# Side-chain substitutions in a nanobody against a Sphingopyxis IclR-type protein

The target was an HTH iclR-type domain-containing protein from Sphingopyxis.

Target sequence: MFDPDREKPSADYLLRAMAIMKSMDAGANLISEISYATALPVTTVIRTAAILADDRIIKATLVGSDVELSFIRRGLPLQP

Starting nanobody, numbered sequentially along the chain: EVQLVESGGGLVQPGGSLRLSCAASGRTDSTQAMAWFRQAPGQEREFVAGIAWSGGDTLYADSVRGRFTNSRDNSKNTLYLQMNSLRAEDTAVYYCAAGLIPYPPLWRDAELYYYWGQGTLVTVSS

Modelled complex:
Amino acid sequence: MFDPDREKPSADYLLRAMAIMKSMDAGANLISEISYATALPVTTVIRTAAILADDRIIKATLVGSDVELSFIRRGLPLQP
Amino acid sequence: EVQLVESGGGLVQPGGSLRLSCAASGRTDSTQAMAWFRQAPGQEREFVAGIAWSGGDTLYADSVRGRFTNSRDNSKNTLYLQMNSLRAEDTAVYYCAAGLIPYPPLWRDAELYYYWGQGTLVTVSS
């Protein structure tokens, strides 16, 4: 069973979250692109992105048959 | 930040019908899919039906295809499961789930859903 509290503080979560956010900064914003750029399975990207979205770090928007991740503005403009 | 609340469960005779509801509230703007799962005593949680948050695309488990209909009311952020021709093996606690899963084949994977309701009991018994 998925347990978000168990996932958040782990070192594995933090490493995956950092990798995803770095790929987004480099221009890979679709889940498929992020999976390719990070070498993480698509399912891992989805699970990690859900936690990031719950923490209000990112938001997810449907684009065709994929999902685009973008940073949520916190007083500064999001990078395109 | 998404809260899901199921309702509509109850006791019904074989061949009967029930309609389950799942009201979603909170920050739903990143939700891409919703699904129903069910769990009978002593069994693992089983996928029942999934739907795109935007509506339209629906995926059913083979065991319920033709008997259950999944639909979404966009104006109320509510997912419905219409259950017809109910059988004893449909007895379970039914859970609503939501996540950012864009690929319908992956809607079957319970581990990808971040948000879950508390469940509503459906008992099919004569």

All structures and binding outcomes here are predictions, with no affinity measurements behind them.

## Step 1: Leucine in place of Tyr114

With leucine in place of Tyr114 in CDR3, predicted binding fell below that of the starting design, the initial baseline. Tyrosine had hydrogen-bonded to target Asp54 and lain against Phe2, Pro4, Ala50 and Ile51. Leucine, smaller and lacking a hydroxyl, reached only Ala50 and Asp54. Binder Ser30 and Leu100 also lost interactions.

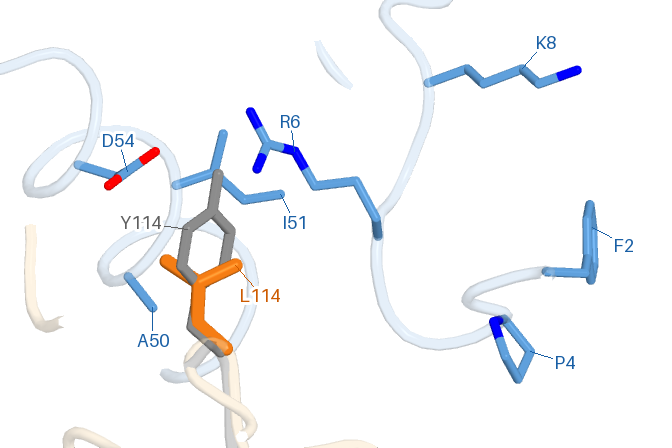
Leucine in place of Tyr114 near target Ala50 and Asp54, with the old side chain gray, the new one orange and target residues blue. Each close-up shows one of several predicted models, with close polar atoms joined by dashes; the description keeps to bonds found in a majority of the models.

## Step 2: Valine in place of Leu106, phenylalanine in place of Tyr115

The variant with valine at 106 and phenylalanine at 115, both in CDR3, was severely impaired in predicted binding. Leu106 had touched target Thr43, and Tyr115 had hydrogen-bonded to Asp54. No reliable complex emerged, and either the shorter side chain or the missing hydroxyl could have been responsible.

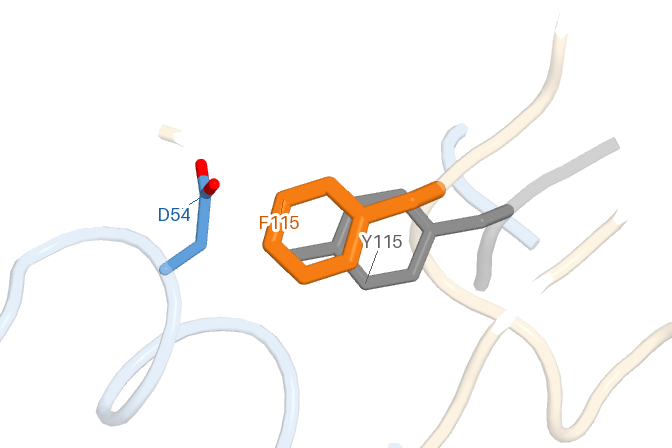
Phenylalanine in place of Tyr115, with target Asp54.

## Step 3: Tyrosine in place of Ser30, isoleucine in place of Tyr114

Carrying tyrosine at 30 in CDR1 and isoleucine at 114, the binder was predicted to underperform the baseline. Position 30 traded a hydrogen bond to the backbone of target Ala60 for one to Asp54, while Ile114 retained only Phe2 and Ala50. The new interactions apparently did not repay the losses.

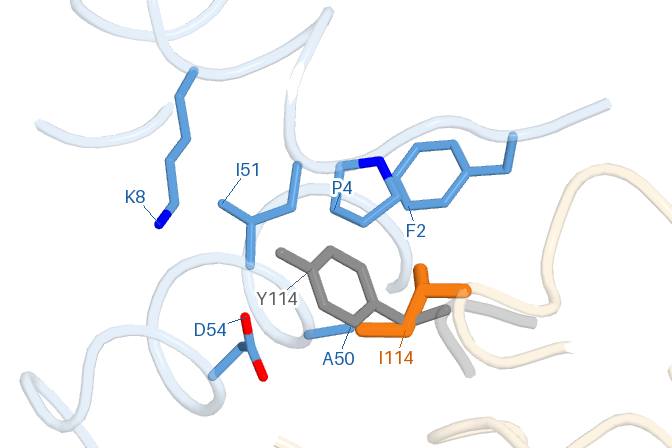
Isoleucine in place of Tyr114, with target Phe2, Ala50 and Asp54.

## Step 4: Phenylalanine in place of Tyr114, proline in place of Tyr115

With phenylalanine at 114 and proline at 115, the variant was expected to bind less strongly than the baseline. Neither residue could hydrogen-bond to target Asp54 as the tyrosines had. The nanobody shifted, bringing its N-terminus against Asp54 and drawing its Gln32 away from target Leu62 and Val67.

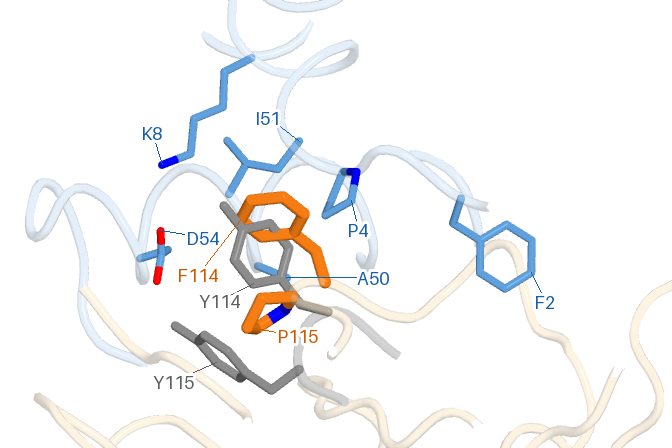
Phenylalanine at 114 and proline at 115, with target Ala50, Ile51 and Asp54.

## Step 5: Phenylalanine in place of Tyr114

Predicted binding dropped sharply with phenylalanine alone in place of Tyr114. Only the hydroxyl that bonded to target Asp54 had been removed, yet the binder could not be placed with certainty. That bond probably mattered to the aromatic residue here, although the contacts do not explain why adding Pro115 had softened the loss.

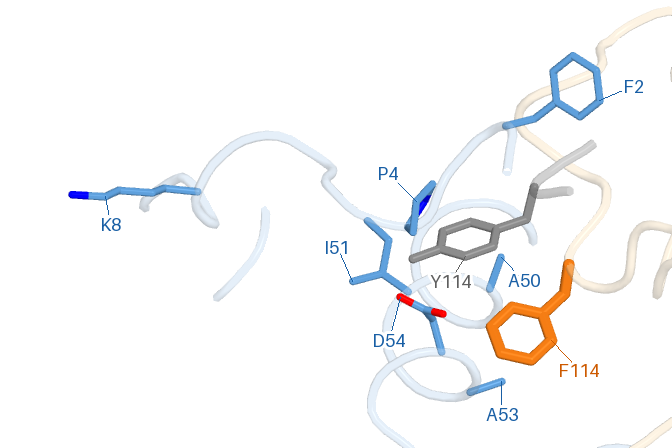
Phenylalanine in place of Tyr114, with target Ile51 and Asp54.

## Step 6: Arginine in place of Tyr113

The variant with arginine in place of Tyr113 in CDR3 was greatly impaired in computed binding. Tyrosine had only grazed target Phe2, so direct contact hardly explains why the modelled complex became uncertain. The ring may have supported the loop's shape.

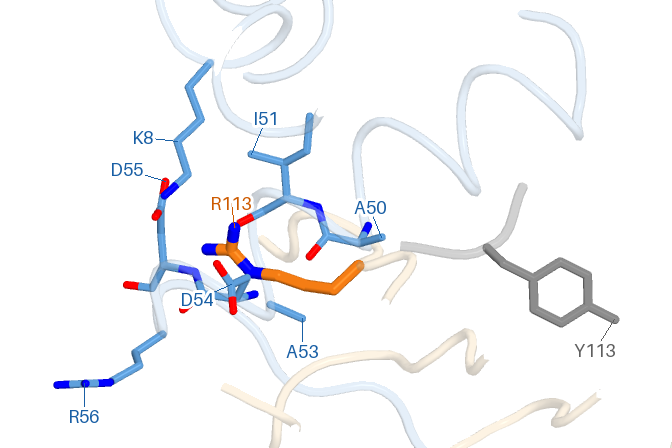
Arginine in place of Tyr113, laid onto the earlier design's pose, with target Asp54, Asp55 and Arg56.

## Step 7: Tyrosine in place of Glu111

With tyrosine in place of Glu111 in CDR3, the binder fell short of the baseline in predicted binding. Glutamate had sat at the fringe of target Phe2 and Arg47. Tyrosine lay against Arg47 and hydrogen-bonded to it, but binder Leu106 left target Thr43. Losing a negative charge near the arginine may also have been costly.

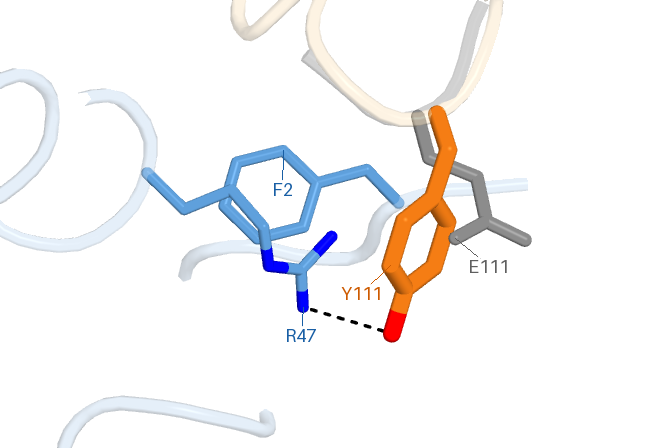
Tyrosine in place of Glu111, with target Phe2 and Arg47.

## Step 8: Serine in place of Leu100, isoleucine in place of Tyr114

Serine at 100 with isoleucine at 114 was predicted to bind far less strongly than the baseline, and gave no dependable model. Leu100, in CDR3, had covered a hydrophobic patch formed by target Ile46, Ala49, Ala50 and Ala60. A small polar serine would suit it poorly, though Tyr114 was lost too. The starting design remained the baseline.

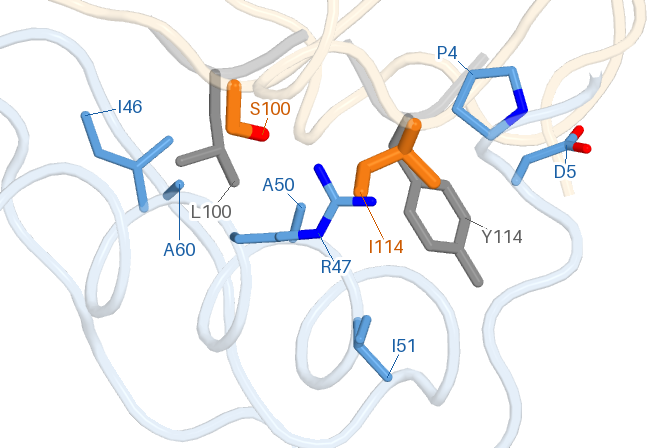
Serine at 100 and isoleucine at 114, with target Ile46, Ala50 and Ala60.

## Step 9: Glutamine in place of Arg27

Predicted binding improved with glutamine in place of Arg27 in CDR1. The arginine had rested against target Arg56, bringing positive charges together. Neutral glutamine kept the contact, presumably without the repulsion. This variant became the baseline.

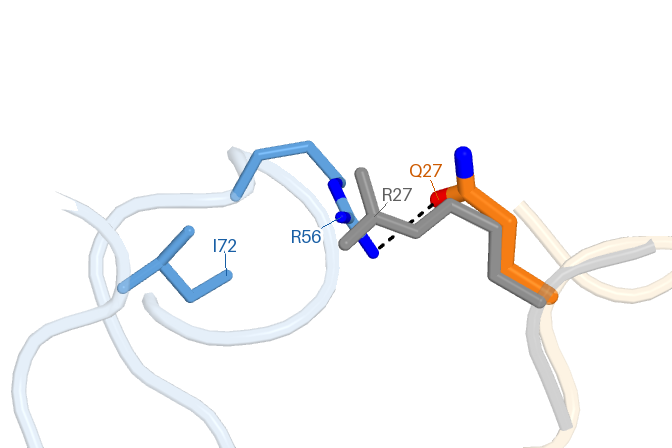
Glutamine in place of Arg27, with target Arg56 and Ile72.

## Step 10: Tryptophan in place of Leu100, glutamine in place of Tyr115

The variant with tryptophan at 100 and glutamine at 115 was heavily impaired in predicted binding, and its placement was unresolved. Tryptophan may have been too bulky for leucine's site on the target, while glutamine may not have reproduced tyrosine's bond to Asp54. The effects could not be separated.

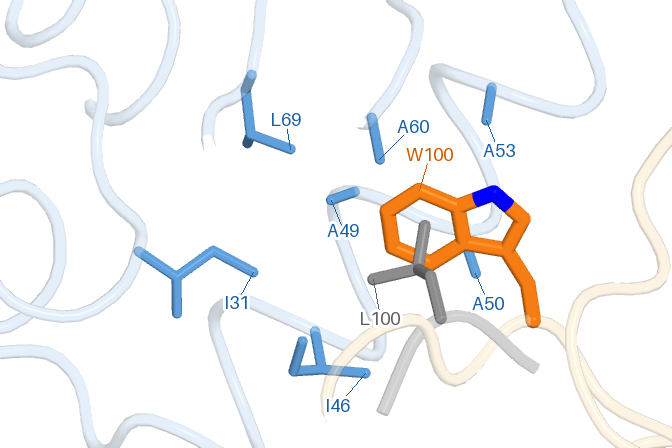
Tryptophan in place of Leu100, with target Ile46, Ala49, Ala50 and Ala60.

## Step 11: Phenylalanine in place of Tyr103

Carrying phenylalanine in place of Tyr103 in CDR3, the binder was computed to underperform the baseline. The ring still met target Val42 and Asp66, but the hydrogen bond to Asp66 disappeared, evidently with nothing to compensate.

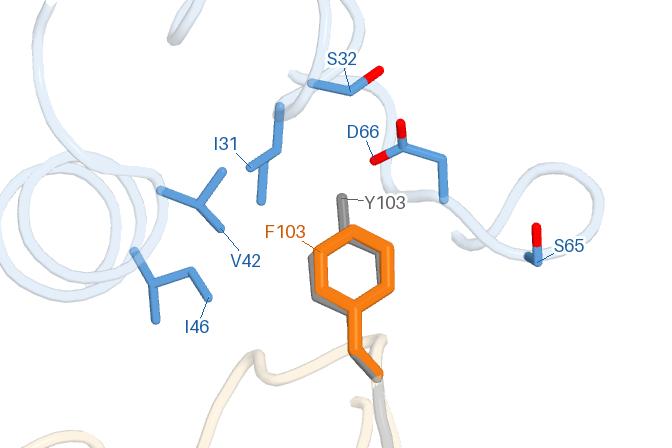
Phenylalanine in place of Tyr103, with target Val42 and Asp66.

## Step 12: Serine in place of Ala52

With serine in place of Ala52 in CDR2, the variant was expected to bind about as strongly as the baseline. Neither residue made lasting contact with the target, and alanine was retained.

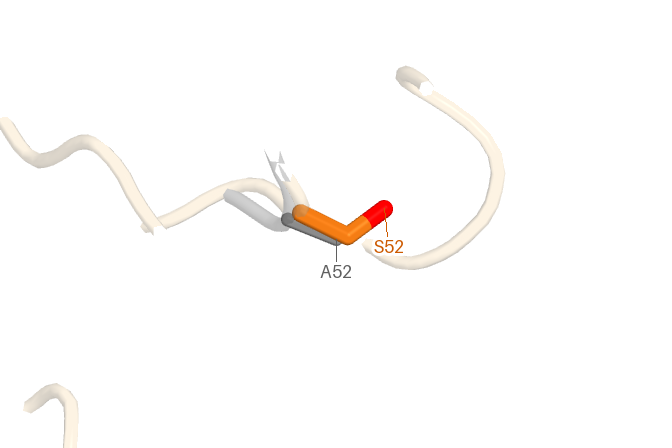
Serine in place of Ala52, with no target residue close enough to be drawn.

## Step 13: Phenylalanine in place of Tyr103, leucine in place of Tyr114

Predicted binding improved with phenylalanine at 103 and leucine at 114 together. Hydrogen bonds to target Asp66 and Asp54 were surrendered, but hydrophobic contact spread. Phe103 and neighbouring Pro102 both reached target Ile31 and Ile46, while Leu114 gave up Ile51 and met Phe2 and Pro4, which tyrosine had not touched in the Gln27 baseline.

Each substitution had fared worse alone, although Leu114 had been tried only before Gln27 was introduced. The gain may therefore have come from the loop settling differently in this combination. Both entered the baseline.

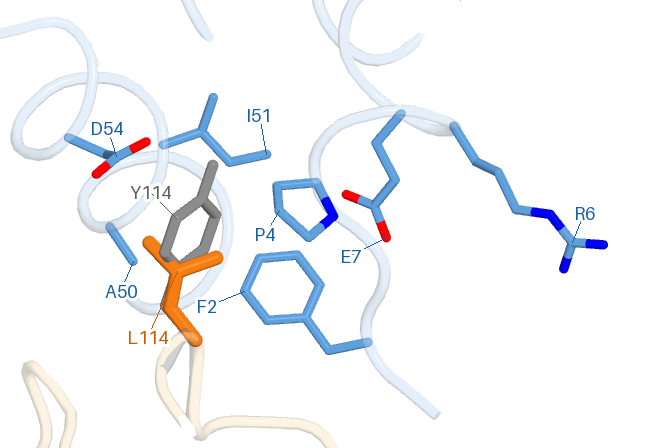
Leucine in place of Tyr114, with target Phe2, Pro4, Ala50 and Asp54.

## Step 14: Tyrosine in place of Ser30, phenylalanine in place of Tyr113

The variant with tyrosine at 30 and phenylalanine at 113 was severely impaired in modelled binding, with no trustworthy arrangement of the chains. Ser30 had bonded to the backbone of target Ala60, whereas Tyr113 had merely brushed Phe2. Both positions had featured in earlier setbacks, and neither could be singled out.

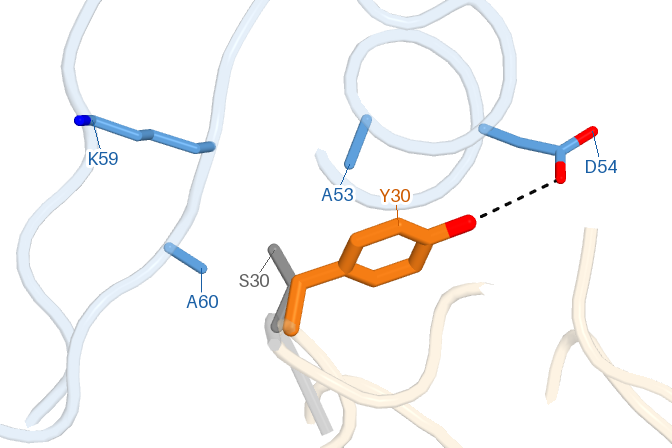
Tyrosine in place of Ser30, with target Asp54 and Ala60.

## Step 15: Arginine in place of Gln27, tyrosine in place of Pro104

With arginine restored at 27 and tyrosine at 104 in CDR3, the binder fell far behind the baseline in predicted binding and could not be reliably positioned. Gln27 had been hydrogen-bonding to target Arg56, and arginine brought back the like charge. Pro104 had no persistent target contact, but its rigid ring may have organized the loop.

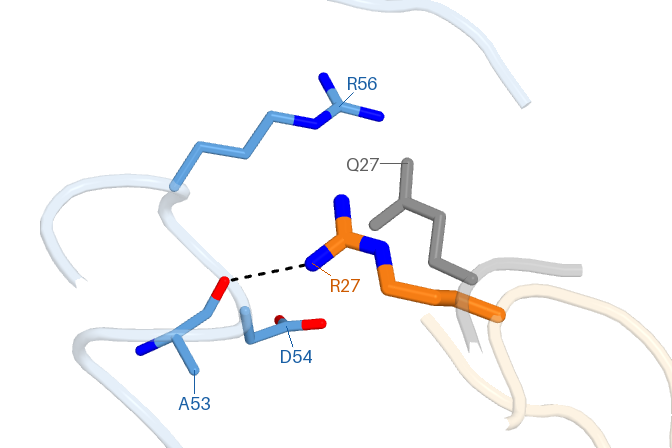
Arginine in place of Gln27, with target Asp54 and Arg56.

## Step 16: Threonine in place of Gln32, asparagine in place of Ser54

Threonine at 32 in CDR1 with asparagine at 54 in CDR2 was predicted to bind more strongly than the baseline. Gln32 had bonded to the backbone of target Ala60 and touched Val67. The compact, branched threonine lost that bond but nestled against Ala60, Thr61, Leu62 and Val67. Binder Asn54 just reached Leu62, where serine had made no stable contact.

Meanwhile, binder Leu100 regained target Ile46, and Phe103 left Ile31 and Val42 while forming a main-chain hydrogen bond with Ser65. Neither substitution was tested alone, and both were carried forward.

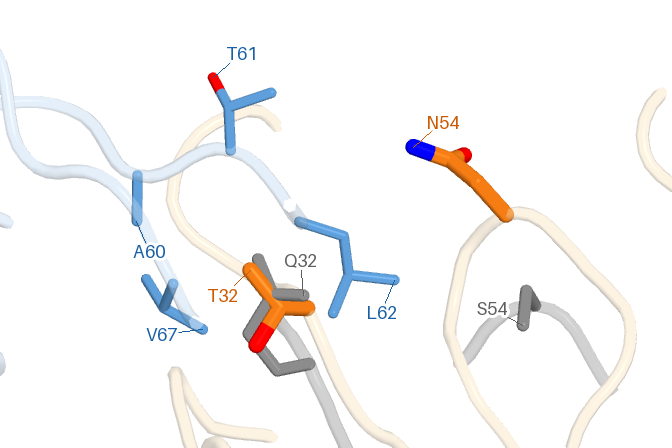
Threonine at 32 and asparagine at 54, with target Ala60, Thr61, Leu62 and Val67.

## Step 17: Methionine in place of Asp29, serine in place of Leu100

Predicted binding fell steeply with methionine at 29 in CDR1 and serine at 100, and no convincing complex formed. Asp29 had made a salt bridge with target Arg56, which neutral methionine could not supply, and serine again withdrew leucine's hydrophobic bulk. Either loss might have sufficed.

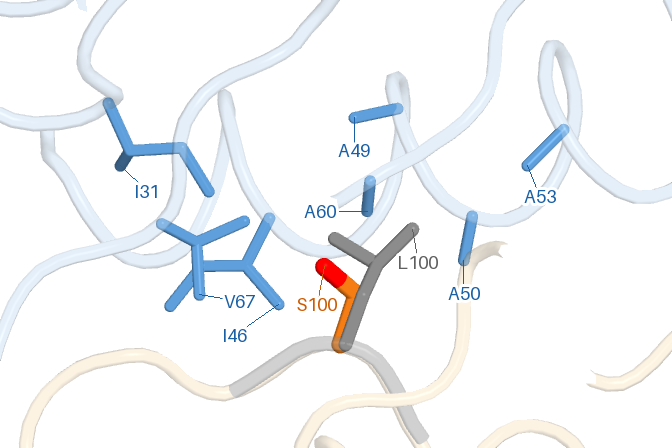
Serine in place of Leu100, laid onto the earlier design's pose, with target Ile46, Ala49, Ala50 and Ala60.

## The resulting design

The best design came from step 16 and carried Gln27, Thr32, Asn54, Phe103 and Leu114. Its interface was modelled with confidence, and its predicted binding far exceeded that of the starting nanobody.

Final sequence: EVQLVESGGGLVQPGGSLRLSCAASGQTDSTTAMAWFRQAPGQEREFVAGIAWNGGDTLYADSVRGRFTNSRDNSKNTLYLQMNSLRAEDTAVYYCAAGLIPFPPLWRDAELYLYWGQGTLVTVSS

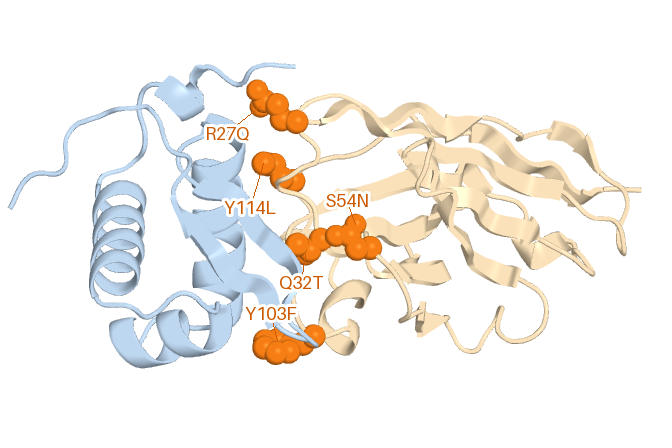
The final complex, with the target pale blue, the binder pale orange and side chains that differ from the start as orange spheres.

## What the predictions favored

The predictions favored a hydrophobic CDR3 against the target's helical surface: Leu100 on Ile46, Ala49, Ala50 and Ala60, Pro102 reaching Ile31 and Val67, and Leu112 against Thr43, Ile46 and Arg47. Phenylalanine at 103 and leucine at 114 were favored as a pair, with Tyr115 still hydrogen-bonding to target Asp54. In CDR1, target Arg56 was best met by neutral Gln27 and acidic Asp29, while compact Thr32, introduced with binder Asn54, fitted the target strand from Ala60 to Leu62.

They argued against a positive charge at binder position 27 and against removing the hydroxyl of Tyr103 or Tyr114 in isolation. Every variant that replaced Ser30, Leu100, Tyr113 or Tyr115 also fared worse, though mostly in company with another substitution.